Mutations in a minibinder against a Fur family transcriptional regulator

The target is a Fur family transcriptional regulator from Dyadobacter sp. 50-39.

Target sequence: MIQMIPTEISRTPVNAAQSVLVGKLRAYCHANNLRRHPKREMIVETLQSLAQGATADHLWELIYQRGPKISFAGLYYSLNWLIAAGFVEKQGQGKQMTVYRARL

Starting binder sequence: DEEEEFVRDAIETLKLQIQQGEEMEMKRFVKKIVKRASPKVVLKMLKAGLKEVDKLIASKKTSKKQKKMYKKMKKFLKKEYKKVKKKLQ

In silico complex, binder last:
């Protein structure tokens, strides 16, 4: 056993709430025999850091700057999947733009 | 592979937006796809959207108010379809 593992465990993320929701998503995927979805994890992590949520445009801009390429269609598909799975909620009616938020 | 995934994601998103009555979000989504995807991909998506909206207009469960909204969506989708189809000619 390498002693470095306990040291890494003692290092908490800067935002523990973001870690918790990603952890819940990973557990959900494991329990349902689903592969990990790094792009969906990035989405929930990003939304969790936004207290007021985000429109799809705003979220896409933030994710595009951070790393793994996700298509605009793929972002909407992932958001709908996350809503169905209970990790994201949306608000907005009629002419108002939809705002997506992490569902803790 | 990637194109097929994109088309599937776009179609499913558009259908859901139509079903949920998200007219403004639907228009914004469609315009962004038109800018980013090939004409063939866009036409596949728009055709699927037009089929979905026609199904909802014909449904006995759809109220008069909902039909008016779906007809607005249909008009928009037909306009975009014609514009994109011209690009292929």
């Amino acid at each position: 056993m390498i002693q470095m593992i306990p040291t890494e465990i003692s290092r908490t993320p800067v935002n523990a709430a973001q870690s918790v929701l990603v952890g819940k998503l990973r557990a959900y995927c494991h329990a349902n025999n689903l592969r990990r979805h790094p792009k969906r994890e990035m989405i929930v992590e990003t939304l969790q850091s936004l207290a007021q949520g985000a429109t799809a445009d705003h979220l896409w801009e933030l994710i595009y700057q951070r790393g793994p390429k996700i298509s605009f269609a793929g972002l909407y598909y992932s958001l709908n999947w996350l809503i169905a799975a209970g990790f994201v909620e949306k608000q907005g009616q009629g002419k108002q733009m939809t705002v997506y938020r992490a569902r803790l | 592979d990637e194109e097929e995934e994109f088309v599937r994601d776009a179609i499913e998103t558009l259908k859901l937006q139509i079903q949920q009555g998200e007219e403004m979000e639907m228009k914004r989504f469609v315009k962004k796809i038109v800018k980013r995807a090939s004409p063939k991909v866009v036409l596949k998506m728009l055709k699927a959207g037009l089929k979905e909206v026609d199904k909802l207009i014909a449904s006995k469960k759809t109220s008069k108010k909902q039909k008016k909204m779906y007809k607005k969506m249909k008009k928009f989708l037909k306009k975009e379809y014609k514009k994109v189809k011209k690009k292929l000619q």

Every structure and binding outcome here is computed rather than measured.

1. The binder's Ala10 only grazes the target's Ala73. What does glutamate in its place do? Result: The mutant ranks far lower than the starting design, with no reliable placement on the target. A longer, charged side chain probably fits poorly beside the methyl group of Ala73.

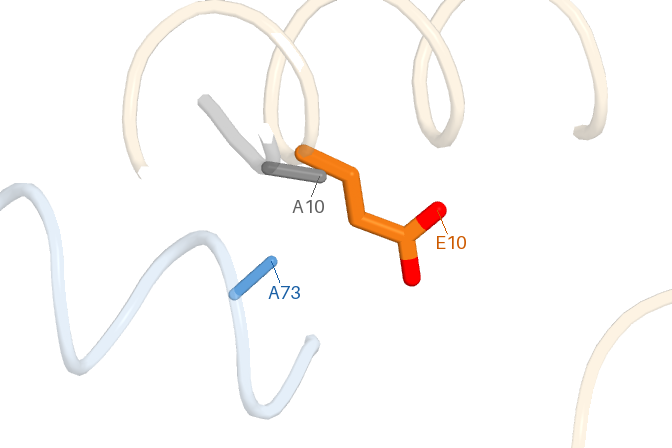
Glutamate in place of Ala10 near target Ala73, with the old side chain gray, the new one orange and target residues blue. Dashes in these pictures mark polar contacts in a single prediction; some don't hold up in repeat predictions, and the text doesn't count them.

2. The binder's Asp9 lies against target Ala73, Gly74 and Tyr77, its Leu16 touches target Asn80, and its Gln20 hydrogen-bonds to target Lys90. What happens with lysine in place of Asp9, alanine in place of Leu16 and isoleucine in place of Gln20? Result: Predicted affinity decreases sharply, and the binding position becomes uncertain. The reversed charge, the smaller packing surface and the missing amide could each contribute.

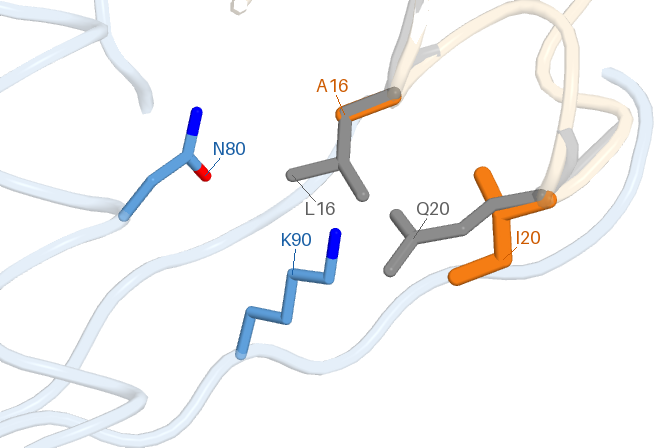
Isoleucine in place of Gln20 and alanine in place of Leu16, overlaid on the earlier pose near target Asn80 and Lys90.

3. The binder's Ala10 brushes target Ala73, its Glu22 forms a salt bridge with target Lys90, and its Lys32 pairs with target Asp57 while resting on target Phe72. How does a mutant fare with methionine in place of Ala10, aspartate in place of Glu22 and isoleucine in place of Lys32? Result: It comes out far behind in the prediction, without a dependable pose. Isoleucine cannot form a salt bridge, though either other mutation may also hurt.

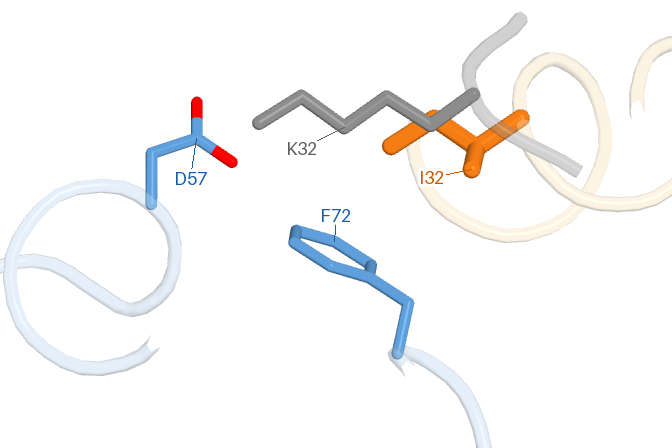
Isoleucine in place of Lys32, with target Asp57 and Phe72.

4. The binder's Gln17 makes marginal contact with target Tyr76, and its Glu22 pairs with target Lys90. What follows from leucine in place of Gln17 and aspartate in place of Glu22? Result: Computed binding goes down, and the new contacts cannot be assigned. Aspartate keeps the charge but may be too short to reach the lysine, although its effect is not separated from the leucine's.

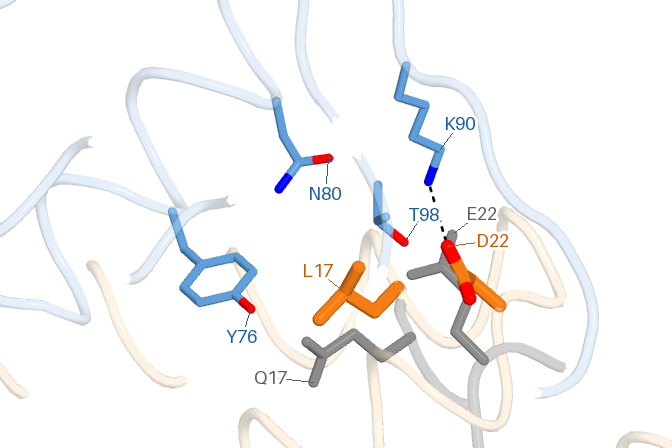
Aspartate in place of Glu22 and leucine in place of Gln17, with target Tyr76, Asn80, Lys90 and Thr98.

5. The binder's Glu25 hydrogen-bonds to target Tyr76, and its Arg28 leans on target Met97. What about tryptophan in place of Glu25 with asparagine in place of Arg28? Result: The pair is computed to be strongly unfavorable, and no trustworthy complex emerges. The bulky ring may crowd a polar contact, or the short asparagine may miss the methionine.

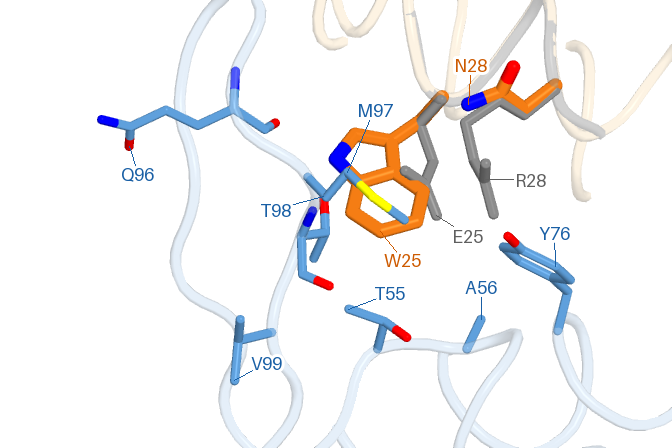
Tryptophan in place of Glu25 and asparagine in place of Arg28, overlaid on the earlier pose near target Tyr76, Met97 and Thr98.

6. The binder's Phe29, on helix 2, sits against target Phe72 and Tyr76. How does leucine in its place compare? Result: This mutant ranks far lower and has no well-defined binding position. Leucine is also hydrophobic, so the two target rings probably call for the size and flat face of phenylalanine.

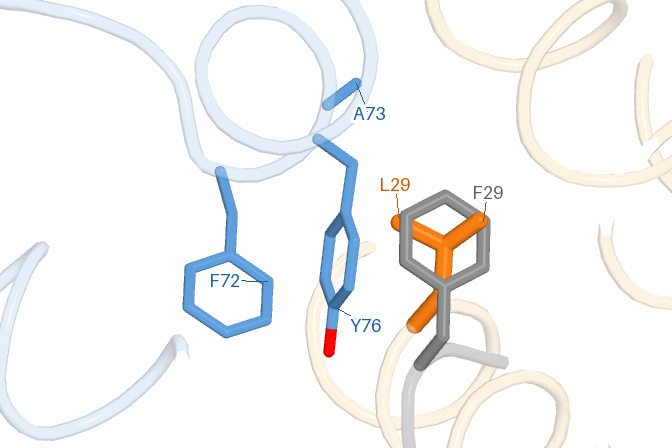
Leucine in place of Phe29, with target Phe72, Ala73 and Tyr76.

7. The binder's Asp9, on helix 1, touches target Ala73, Gly74 and Tyr77. What does glutamate in its place do? Result: Predicted affinity increases, and this mutant replaces the start as the best design so far. Glu9 touches the same residues, while the binder's Glu25 gains a hydrogen bond to the backbone of target Thr98. The extra methylene may let the binder settle better while keeping its charge.

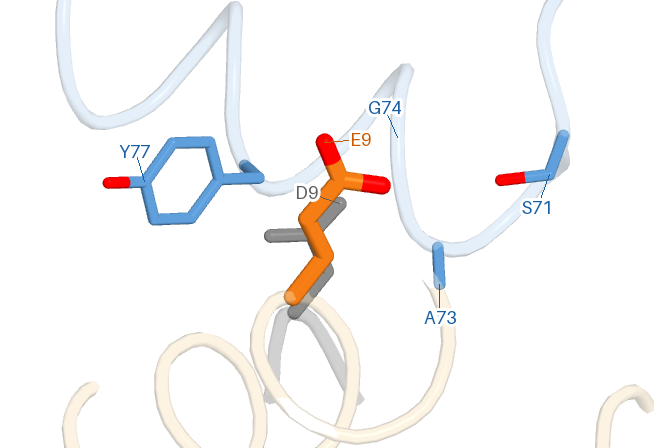
Glutamate in place of Asp9, with target Ser71, Ala73, Gly74 and Tyr77.

8. The binder's Glu9 now lies along target Ala73, Gly74 and Tyr77. What happens with phenylalanine in its place? Result: Computed binding goes down steeply against the best design so far, and the pose becomes unreliable. A rigid ring may be too bulky this close to the target helix.

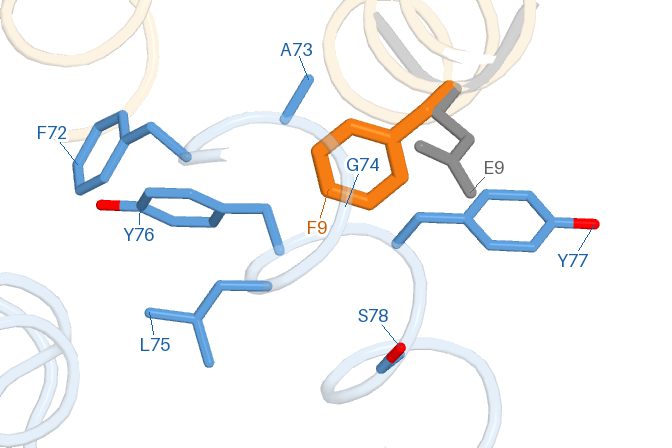
Phenylalanine in place of Glu9, overlaid on the earlier pose near target Ala73, Gly74 and Tyr77.

9. The binder's Glu22 reaches from a loop to pair with target Lys90. How does alanine in its place fare? Result: The mutant ranks lower. Ala22 has no lasting target contact. The binder's Glu25 now pairs with target Lys90 and hydrogen-bonds to target Tyr100, giving up its bonds to target Tyr76 and the Thr98 backbone. This exchange seems to compensate only in part.

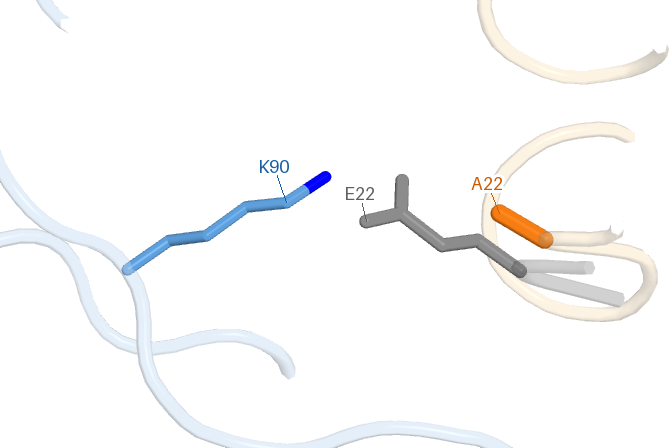
Alanine in place of Glu22, with target Lys90.

10. What does lysine do in place of the binder's Glu22, the salt-bridge partner of target Lys90? Result: Predicted affinity decreases greatly, and the binder cannot be placed with confidence. Repulsion between the two lysines would explain why reversing the charge costs more than removing it with alanine.

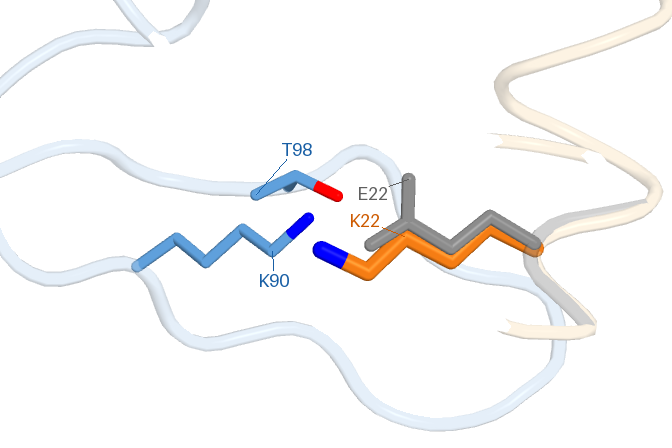
Lysine in place of Glu22, overlaid on the earlier pose near target Lys90 and Thr98.

11. The binder's Ile33 just brushes target Ala73. How does leucine in its place compare? Result: It comes out behind in the prediction. Leu33 keeps no consistent contact with the target, but so small a change in contacts does not clearly explain the loss.

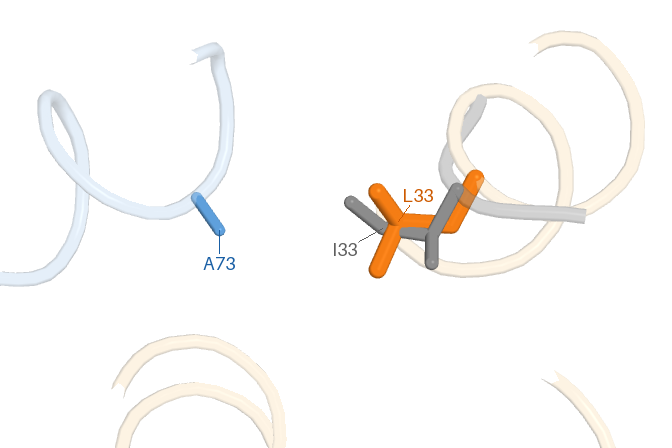
Leucine in place of Ile33, with target Ala73.

12. The binder's Met24 touches target Lys95, its Glu25 hydrogen-bonds to target Tyr76 and the Thr98 backbone, and its Phe29 meets target Phe72, Ala73 and Tyr76. What happens with tyrosine in place of all three? Result: The combination is computed to be highly unfavorable and gives no dependable pose. Losing the carboxylate at 25 or adding a hydroxyl at 29 may disturb the contacts around target Tyr76, but no mutation is isolated.

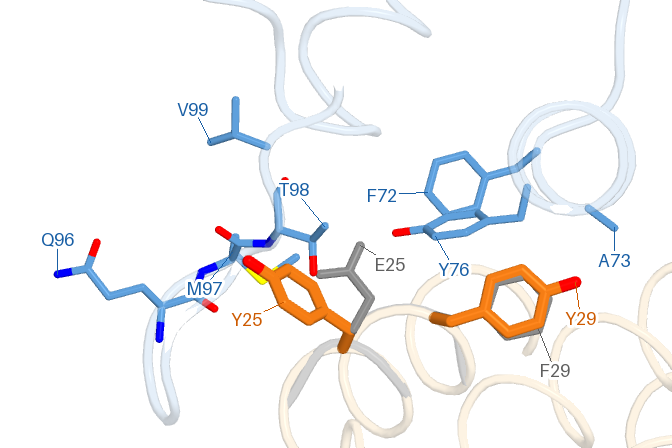
Tyrosines in place of Glu25 and Phe29, overlaid on the earlier pose near target Phe72, Ala73, Tyr76 and Thr98.

13. The binder's Thr13 touches target Tyr76 and hydrogen-bonds to the backbone of target Tyr77, while its Met24 rests on target Lys95. What follows from valine in place of Thr13 and tyrosine in place of Met24? Result: Computed binding goes up, and both mutations join the best design so far. Val13 loses the hydrogen bond but lies against both target tyrosines. Tyr24 spreads over target Lys95, Gln96 and Met97, and its backbone hydrogen-bonds to that of target Gly94. The binder's Glu9 loses touch with target Ala73. Broader packing at either mutated position could account for the gain.

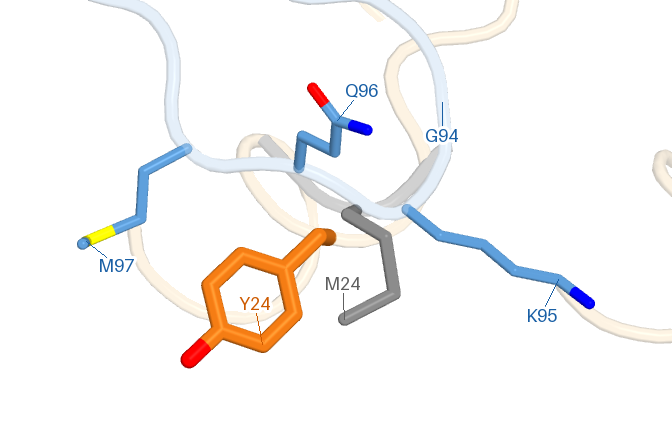
Tyrosine in place of Met24, with target Gly94, Lys95, Gln96 and Met97.

14. The binder's Glu9 now rests on target Tyr77, and its Leu16 on target Asn80. What about phenylalanine in place of Glu9 with threonine in place of Leu16? Result: The mutant ranks far lower, and its placement is uncertain. Phenylalanine at 9 is costly alone in mutant 8 and may be again, so little can be concluded about the threonine.

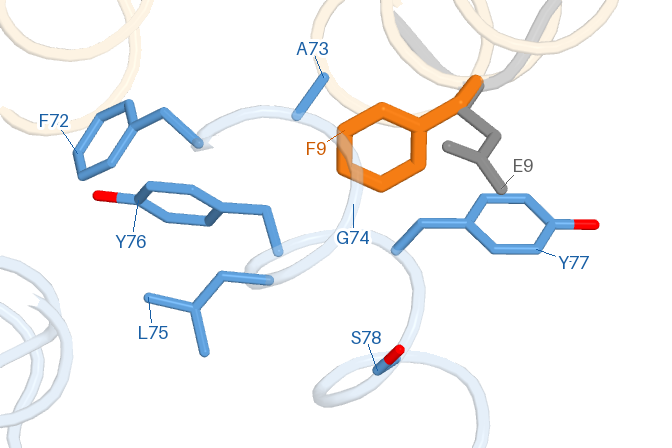
Phenylalanine in place of Glu9, superposed on the earlier pose beside target residues Phe72 through Ser78.

15. The binder's Glu9 touches target Tyr77. Its Arg28 and Lys32 both form salt bridges with target Asp57 and touch target Met97 and Phe72, respectively. What happens with alanine in place of Glu9, lysine in place of Arg28 and phenylalanine in place of Lys32? Result: Predicted affinity decreases markedly, with no reliable model of the complex. Weaker charge pairing with the aspartate is a plausible cause, as is lost packing at position 9.

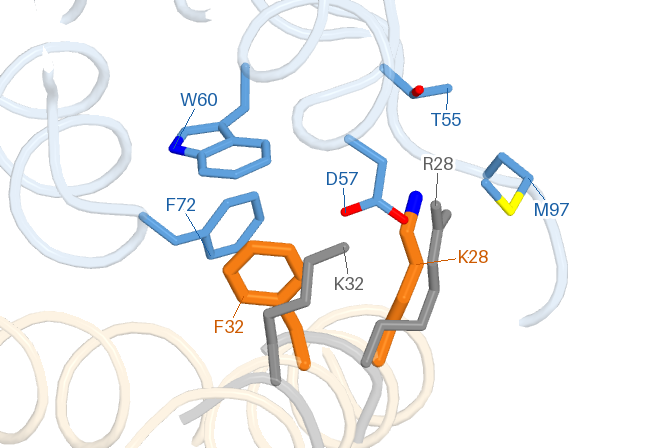
Phenylalanine in place of Lys32 and lysine in place of Arg28, with target Asp57, Trp60, Phe72 and Met97.

16. The binder's Glu22 pairs with target Lys90, and its Ile33 grazes target Phe72 and Ala73. How do valine in place of Glu22 and phenylalanine in place of Ile33 fare? Result: The mutant comes out far behind in the prediction. Val22 holds no stable target contact, and Phe33 settles on target Ala73 while the binder's Phe6 loses that contact. The missing salt bridge probably matters, and the new ring may compete with Phe6.

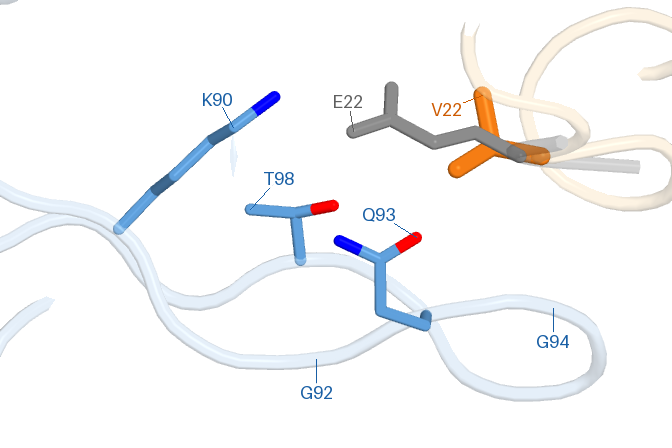
Valine in place of Glu22, with target Lys90, Gly92, Gln93, Gly94 and Thr98.

17. The binder's Arg8, on helix 1, and its Lys72 and Lys87, on helix 4, have no persistent target contacts. What follows from histidine in place of Arg8, glutamate in place of Lys72 and leucine in place of Lys87? Result: The mutant ranks higher, and all three mutations are kept. His8 only skims target Tyr77, and the other two still lack lasting contacts. The binder's Glu23 gains a salt bridge with target Lys95, plus packing and a backbone hydrogen bond with target Gly94, while its Arg28 leaves target Met97. A less positive binder may suit this lysine-bearing site, but the mutated residues' own contacts do not explain the gain.

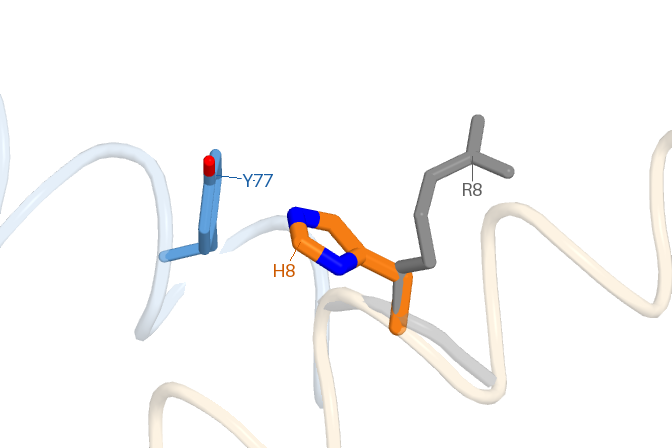
Histidine in place of Arg8, with target Tyr77.

Mutant 17 is the best design overall and ranks far higher than the start. It carries His8, Glu9, Val13, Tyr24, Glu72 and Leu87.

Final binder sequence: DEEEEFVHEAIEVLKLQIQQGEEYEMKRFVKKIVKRASPKVVLKMLKAGLKEVDKLIASKKTSKKQKKMYKEMKKFLKKEYKKVKKLLQ

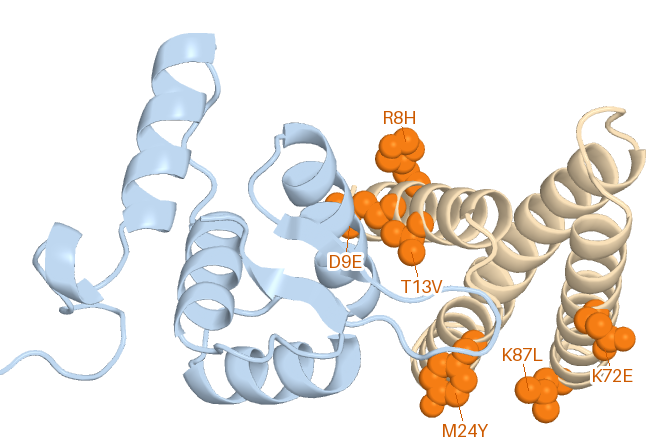
The final complex, with the target pale blue, the binder pale orange and side chains that differ from the start as orange spheres.

The predictions favor a binder that fits closely against the target helix bearing Phe72, Ala73, Tyr76 and Tyr77. Single mutations support phenylalanine over leucine at binder position 29, glutamate over aspartate or phenylalanine at 9, and isoleucine over leucine at 33. The binder's Phe6, Val13 and Leu16 extend this surface with nonpolar side chains.

Around that patch, the predictions favor complementary charges and hydrogen bonds. The clearest case is binder Glu22 facing target Lys90. The modelled interface also joins binder Gln20 to target Lys90, binder Glu23 to target Lys95, binder Glu25 to target Tyr76 and Thr98, and binder Arg28 and Lys32 to target Asp57, though none of these is tested alone. Tyrosine at binder position 24, covering the target loop from Gly94 to Met97, is favored together with valine at 13.

The changes to avoid, as computed, are removing or reversing the negative charge at binder position 22, putting a bulky ring at 9, replacing the small Ala10 with glutamate, and giving up the phenylalanine at 29.